# Side-chain variants of a minibinder against a cyanobacterial response regulator

The binder covers one helix and a neighbouring loop on the CheY-like receiver domain of a Cyanophyceae response regulator, a protein that also has AAA-type ATPase and DNA-binding domains. This surface mixes hydrophobic side chains with acidic and uncharged polar ones.

Target sequence: MNDKLVLVVDDEITVREVVQICLEDLGGWRVLLAPSAQEGLKLAATEQPDAIVLDISMPGMDGFAFLDRLKKNPQSQSIPVVLLTAKALWFTPHQLQQLEVAGAISKPFNSLTLSQMIATMLGWE

Starting binder, 65 residues: SAPYRLFRRMVGLIIYGALGVPPANGDFDLEEAAAAMTPHDRREFMRLFRRLVRRFERNVAEAAQ

Predicted starting complex, target first:
Amino acid sequence: MNDKLVLVVDDEITVREVVQICLEDLGGWRVLLAPSAQEGLKLAATEQPDAIVLDISMPGMDGFAFLDRLKKNPQSQSIPVVLLTAKALWFTPHQLQQLEVAGAISKPFNSLTLSQMIATMLGWE
Amino acid sequence: SAPYRLFRRMVGLIIYGALGVPPANGDFDLEEAAAAMTPHDRREFMRLFRRLVRRFERNVAEAAQ
Repeated sequence: MNDKLVLVVDDEITVREVVQICLEDLGGWRVLLAPSAQEGLKLAATEQPDAIVLDISMPGMDGFAFLDRLKKNPQSQSIPVVLLTAKALWFTPHQLQQLEVAGAISKPFNSLTLSQMIATMLGWE
Repeated sequence: SAPYRLFRRMVGLIIYGALGVPPANGDFDLEEAAAAMTPHDRREFMRLFRRLVRRFERNVAEAAQ
């Protein structure tokens, strides 16, 4: 079966692992995990996933700097990003547009619908 | 134990997301939580739960070595 490849970037092990099984078992996608912004940038460039699910509030790196680095690198600049973050409610639709992300999902999230929400934001079936 | 604590947190996250009721340090009764779900949501929850149980069992086996 042709599956999407989704990179999940989040420093919180519980969230990373729950998101992985949500996207794999309910979404049918392949998932890569990155516990840090640095690892996320590396995997985005080398593995060229079909989408990135990003916690913008990770410690150690400004999530806005992470988005900027993604968009400046030709190997990752076209990869759509969905935010999954406790800070989702801090963004207006206009600010999300300025960040050039496909959407934002707040933590805590609904594990049973997460893959459907992401697919809708990305225009996937 | 560390494997069990991780398992409890992951189950709690799934239950909270499905029911909208935050767990107090994983105090949910699993049977009561599942019974509170629609039949569709319970089926999806059980798929995720079985995956978590397998991961927990693997982590326990690895820690015993």

All structures and binding effects described here come from computational prediction, not from experiment.

The target's helix presents I13, T14, V15, E17, V18, Q20, I21, C22, E24, D25 and L26, and its loop runs from P108 to L112. In the starting design, binder helix 1 lies against the early turns of that helix and the loop, while binder helix 3 covers the later turns and reaches target L112. Each candidate is compared with the baseline, meaning the best design so far.

## R9T + R47D

The candidate R9T + R47D is expected to be a weaker binder than the starting design, which remains the baseline. Binder R9 only grazes target T14, whereas binder R47 hydrogen-bonds to the backbone of target D25 and rests on L26. The mutated binder cannot be placed reliably. An aspartate near target D25 may be repelled, but the effects of the two mutations cannot be separated.

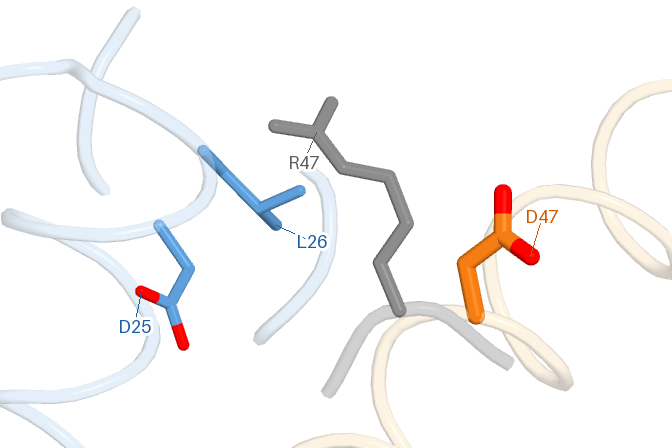
R47D beside target D25 and L26, with the old side chain gray, the new one orange and the target's residues blue. Here and below, any dashes link polar atoms that lie close in one sampled model; the discussion ignores those that don't recur across predictions.

## R51F

Predicted binding is reduced by R51F. In helix 3, binder R51 lies against target I21 and forms salt bridges with E24 and D25. With phenylalanine, the binder's position becomes uncertain. A ring could supply hydrophobic contact but cannot pair with acids, which probably accounts for the loss.

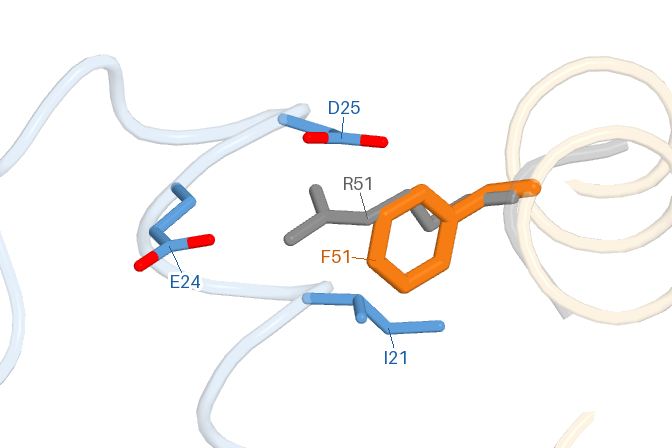
R51F, laid onto the earlier design's pose, with target I21, E24 and D25.

## Y16E

Y16E brings a predicted gain and is carried forward. The tyrosine in binder helix 1 leans on target P108, while the glutamate hardly reaches that loop residue. The ring's contact appears dispensable, although the contacts do not explain why glutamate does better.

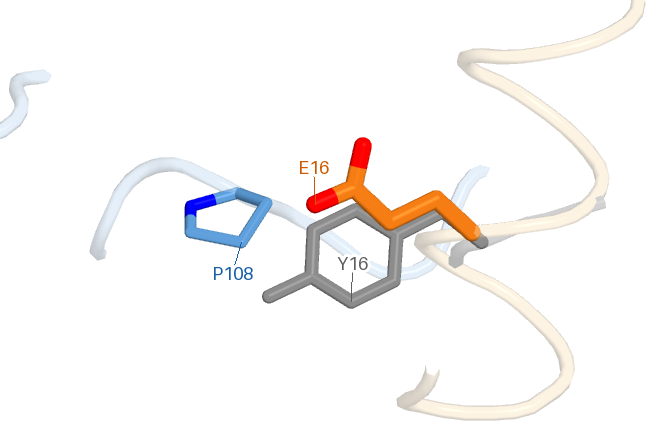
Y16E next to target P108.

## M10Q

With M10Q, predicted binding is greatly improved, and this candidate becomes the baseline. The methionine in binder helix 1 sits against target T14, E17 and V18. Glutamine preserves the packing with T14 and V18 and makes a hydrogen bond to E17. It has similar reach but ends in an amide, which likely suits a spot where a carboxylate borders hydrophobic surface.

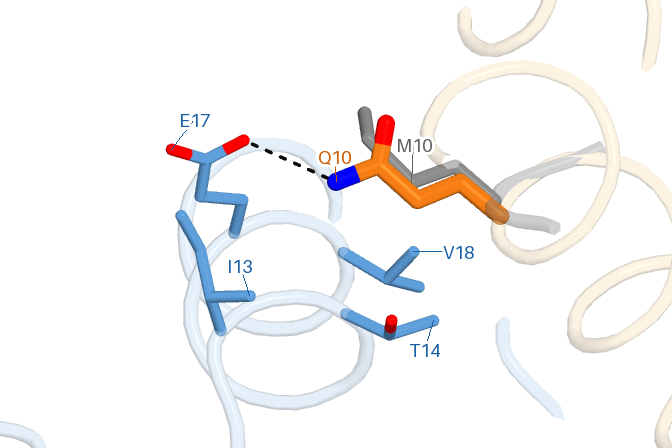
M10Q among target I13, T14, E17 and V18.

## G17W

G17W is far inferior by the score and is dropped. Binder G17 just brushes target F109 and N110, whereas tryptophan spreads over target V15, V18, P108 and F109. Meanwhile, binder L13 loses target F109, and binder I14 trades its packing against target S111 for a backbone hydrogen bond. The bulky ring seems to win its contacts by disturbing the fit of its neighbours in helix 1.

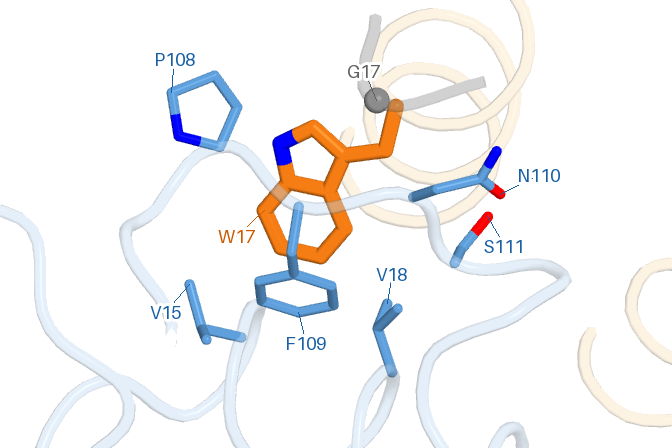
G17W with target V15, V18, P108, F109, N110 and S111.

## L48I

A predicted loss follows from L48I, so leucine stays. From helix 3, binder L48 nestles against target I21, C22 and L26; isoleucine retains I21 and L26 but misses C22. The two side chains have the same volume, which suggests that branching closer to the backbone fits this hydrophobic patch less well.

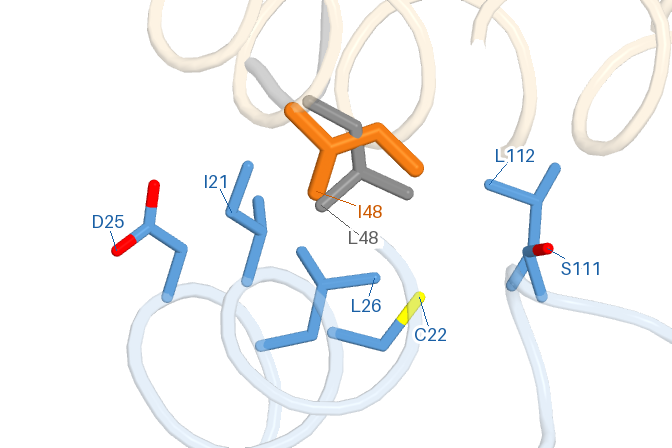
L48I with target I21, C22, D25, L26, S111 and L112.

## R51K

The R51K candidate is expected to be a much weaker binder. In the baseline, binder R51 lies along target I21 and D25 and pairs with both E24 and D25. Lysine keeps the I21 contact and the D25 salt bridge only. Positive charge alone is apparently insufficient: arginine's broad guanidinium group can span neighbouring acids more readily than lysine's single amino group.

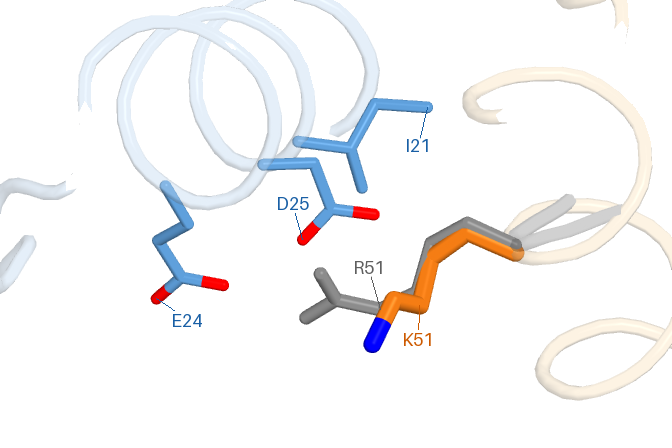
R51K facing target I21, E24 and D25.

## F45I

F45I is inferior by the score and is not kept. The phenylalanine in binder helix 3 has only a glancing contact with target L112, which isoleucine engages more fully. Elsewhere, binder I14 stops packing against target S111 and makes a backbone hydrogen bond to it. The same exchange accompanies G17W and may signal a less favorable seating of helix 1.

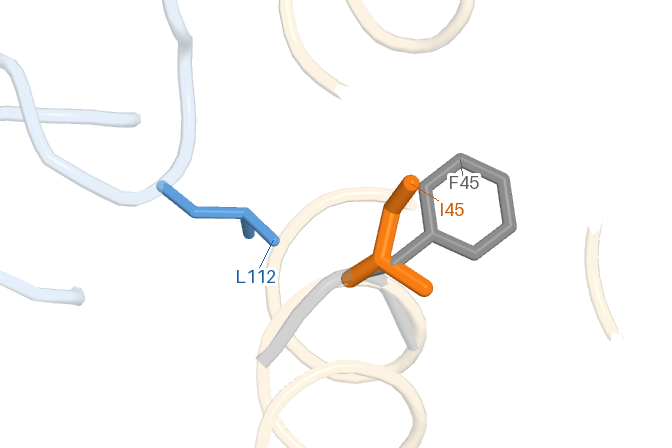
F45I near target L112.

## R51W

R51W produces a large predicted loss. Tryptophan cannot reproduce the salt bridges from binder R51 to target E24 and D25, and no dependable bound arrangement emerges. Together with the phenylalanine and lysine results, this points to a need for both the charge and the shape of arginine.

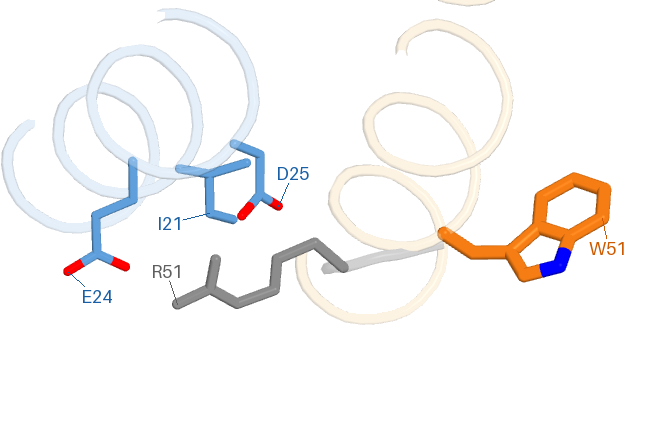
R51W alongside target I21, E24 and D25.

## A18V

Predicted binding is improved by A18V, which joins Y16E and M10Q in the baseline. Both alanine and valine at this helix 1 position touch target L112, and valine's extra methyl groups plausibly cover the leucine better. Binder E44 also shifts its contact from target L26 to L112.

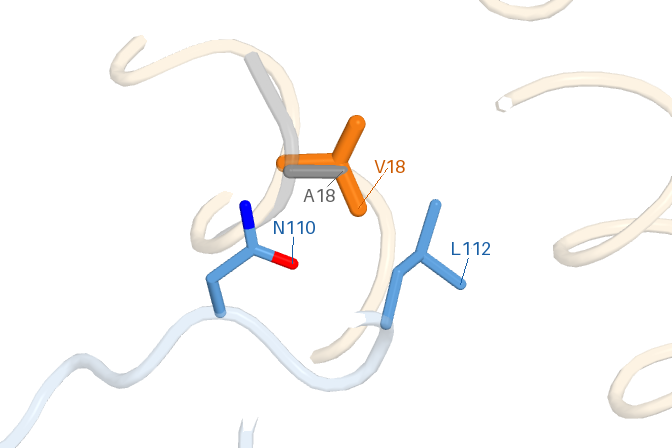
Binder mutation A18V beside target N110 and L112.

## F49Y

F49Y leaves predicted binding essentially unchanged, and the baseline keeps phenylalanine. Neither ring makes a lasting contact with the target from this position in binder helix 3, so the added hydroxyl presumably has no partner to gain there.

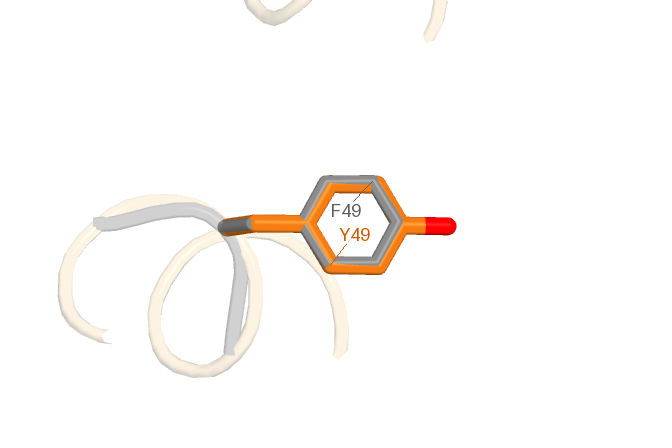
F49Y, with no target residue near enough to be drawn.

## P23A + R47I

The pair P23A + R47I is superior by the score, and both mutations are carried forward. Binder position 23 lies in a loop, without persistent target contact before or after. In the baseline, binder R47 only skims target D25 and L26, whereas isoleucine settles onto L26. Binder E16 also loses contact with target P108. Better hydrophobic packing at position 47 is a reasonable explanation, but neither mutation is tested alone, so neither can take the credit.

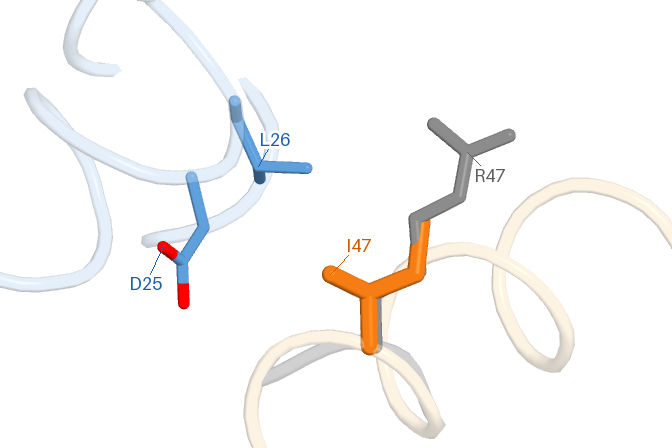
R47I beside target D25 and L26.

## E44R

E44R is about level with the baseline by the score and is not adopted. The glutamate in binder helix 3 rests against target L112; arginine instead touches target L26 and hydrogen-bonds to the backbone of L112. The two arrangements appear to be of similar worth, despite the reversed charge and the new bond.

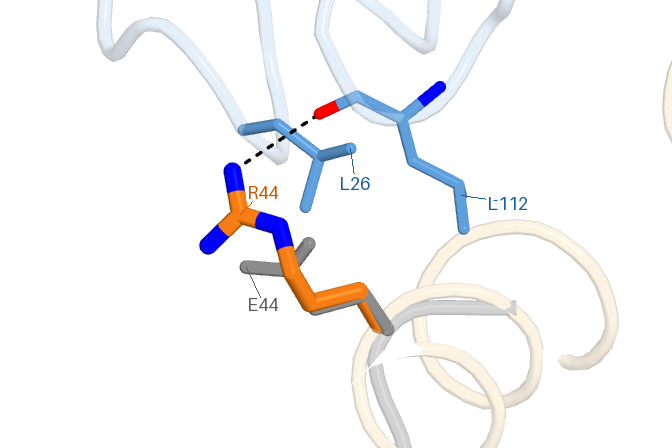
E44R with target L26 and L112.

## I14N

Predicted binding is sharply reduced by I14N. Binder I14, in helix 1, fits against target V18 and S111, and with asparagine the prediction cannot settle on a binding position. A polar amide is probably a poor substitute against valine, which offers no hydrogen bonds to replace those the amide makes with water.

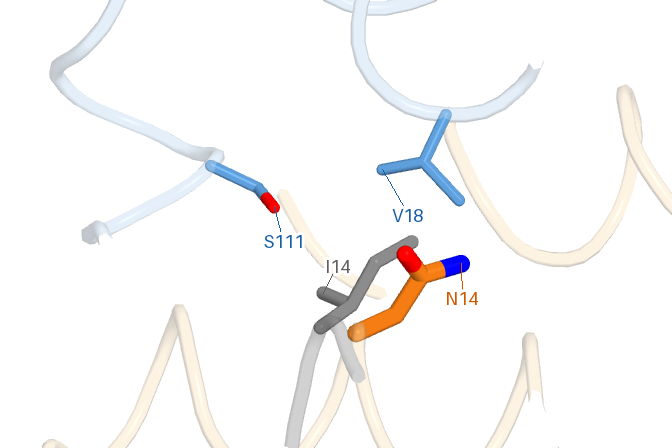
I14N, superimposed on the earlier design's pose, with target V18 and S111.

## L13M

L13M yields no clear predicted gain or loss, so leucine is retained. At this position in binder helix 1, both side chains contact target T14, V15, V18 and F109. Flexible, hydrophobic methionine seems able to bridge the target's helix and loop as leucine does.

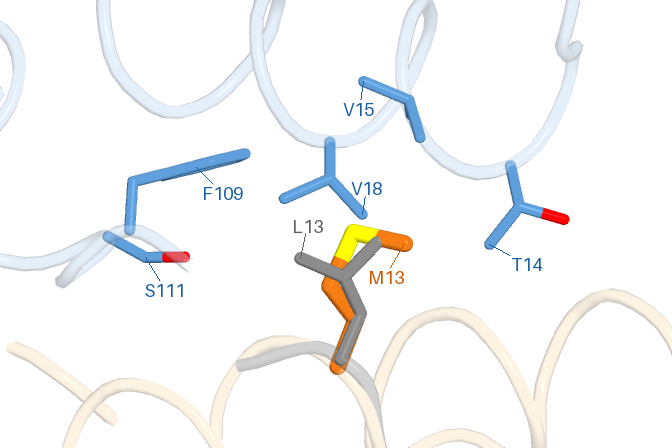
L13M among target T14, V15, V18, F109 and S111.

## I14Y

The I14Y candidate is far inferior by the score. Tyrosine still meets target V18 and S111, but binder L6 loses target I13, and binder L13 loses target F109. The larger side chain may lever helix 1 away from those contacts. Read alongside I14N, this suggests that the position needs a side chain both compact and nonpolar.

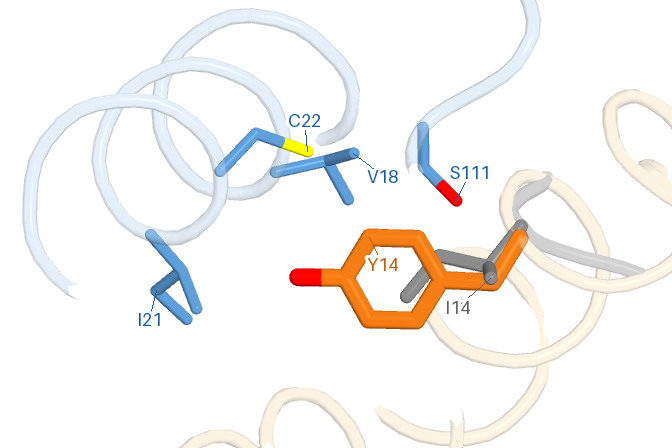
I14Y with target V18, I21, C22 and S111.

## L48Y

L48Y is expected to make a much weaker binder. Binder L48 fits against target I21, C22 and L26, while the tyrosine variant has no trustworthy placement. Since even isoleucine is a predicted loss here, the patch is likely too selective in shape for a long ring with a polar tip.

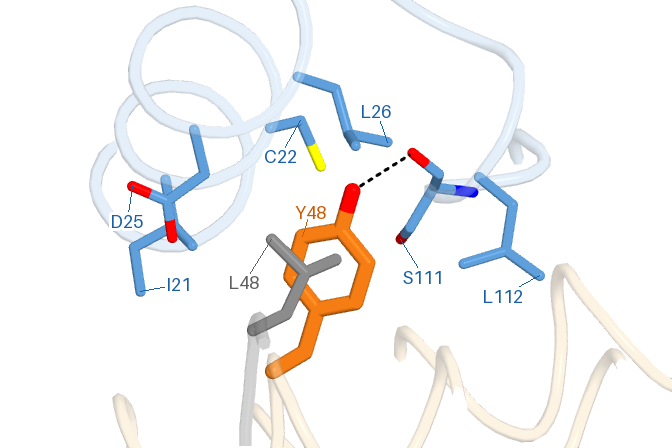
L48Y amid target I21, C22, D25, L26, S111 and L112.

## L13F + E44R

With L13F + E44R, predicted binding is about the same, and neither mutation is kept. Binder F13 maintains leucine's contacts with target V15, V18 and F109 but gives up T14. Binder R44 again replaces packing against target L112 with a hydrogen bond to its backbone and a contact with L26. Because E44R alone is neutral, phenylalanine is probably close to neutral too.

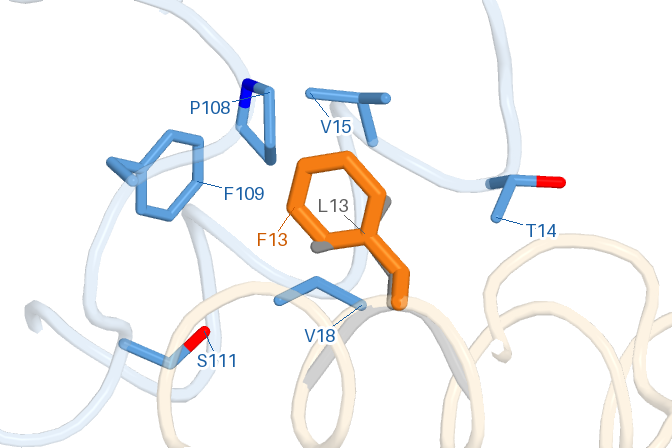
L13F with target T14, V15, V18, P108, F109 and S111.

## V18W + R55T

V18W + R55T gives a large predicted loss, and the baseline stands. Tryptophan at binder position 18 touches target L112, as valine does. In helix 3, binder R55 lies against target E17, forms a salt bridge with it and hydrogen-bonds to Q20; threonine sustains none of these contacts. Losing that polar network is a plausible cause, but crowding by tryptophan could also contribute.

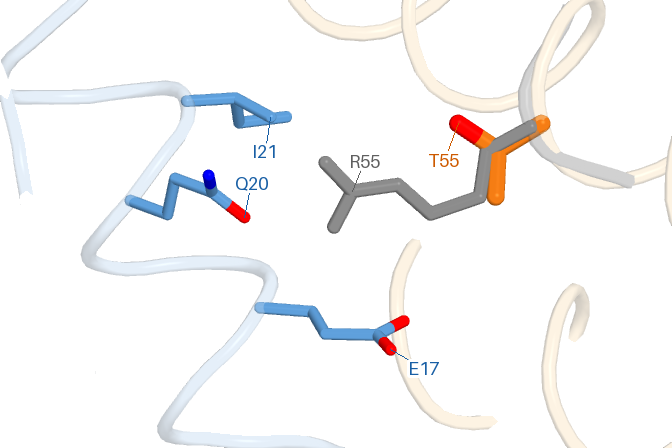
R55T near target E17, Q20 and I21.

## M10Q + Y16E + A18V + P23A + R47I

The best design overall carries these five mutations. It is expected to be a much stronger binder than the starting design, and its interface is predicted with confidence.

Final sequence: SAPYRLFRRQVGLIIEGVLGVPAANGDFDLEEAAAAMTPHDRREFMILFRRLVRRFERNVAEAAQ

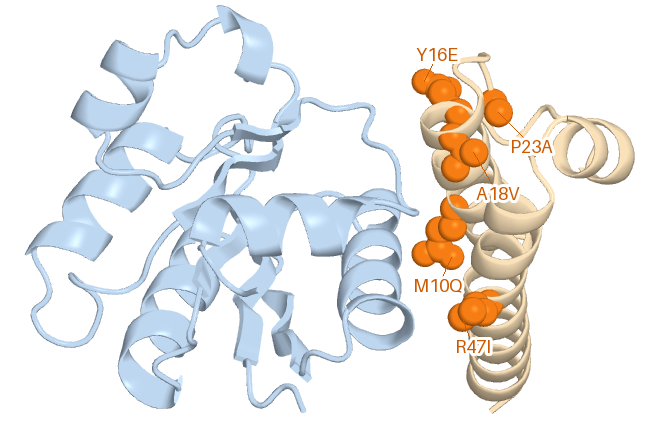
The whole final complex, with the target pale blue, the binder pale orange and the side chains that differ from the start as orange spheres.

## What this target wants from a binder

The predictions favor a closely fitted hydrophobic centre with polar partners for the target's acids. On binder helix 1, that means compact, nonpolar I14 against target V18 and S111, and valine at binder position 18 against target L112. Binder position 13 links the target's helix to F109 and is more forgiving, accepting leucine, methionine and apparently phenylalanine. Glutamine at binder position 10, which combines packing with a hydrogen bond to target E17, gives the largest predicted gain. Binder L6 and R9 add contacts around target T14, though neither is varied alone.

On binder helix 3, the predictions favor leucine at 48 against target I21, C22 and L26, and arginine at 51 for target E24 and D25. Binder L52 also covers target I21. Binder I47 on target L26 and binder R55 on target E17 and Q20 are worth keeping, although their evidence comes from paired mutations. Binder E16 is preferred to tyrosine and F45 to isoleucine, while positions 44 and 49 tolerate the alternatives tried.

The changes to avoid, according to the predictions, are large aromatic rings at binder positions 14, 17 and 48, a polar side chain at 14, and replacement of R51. Even conservative substitutions at 48 and 51 lower predicted binding, and added contacts are a poor guide when they come at the expense of neighbouring ones.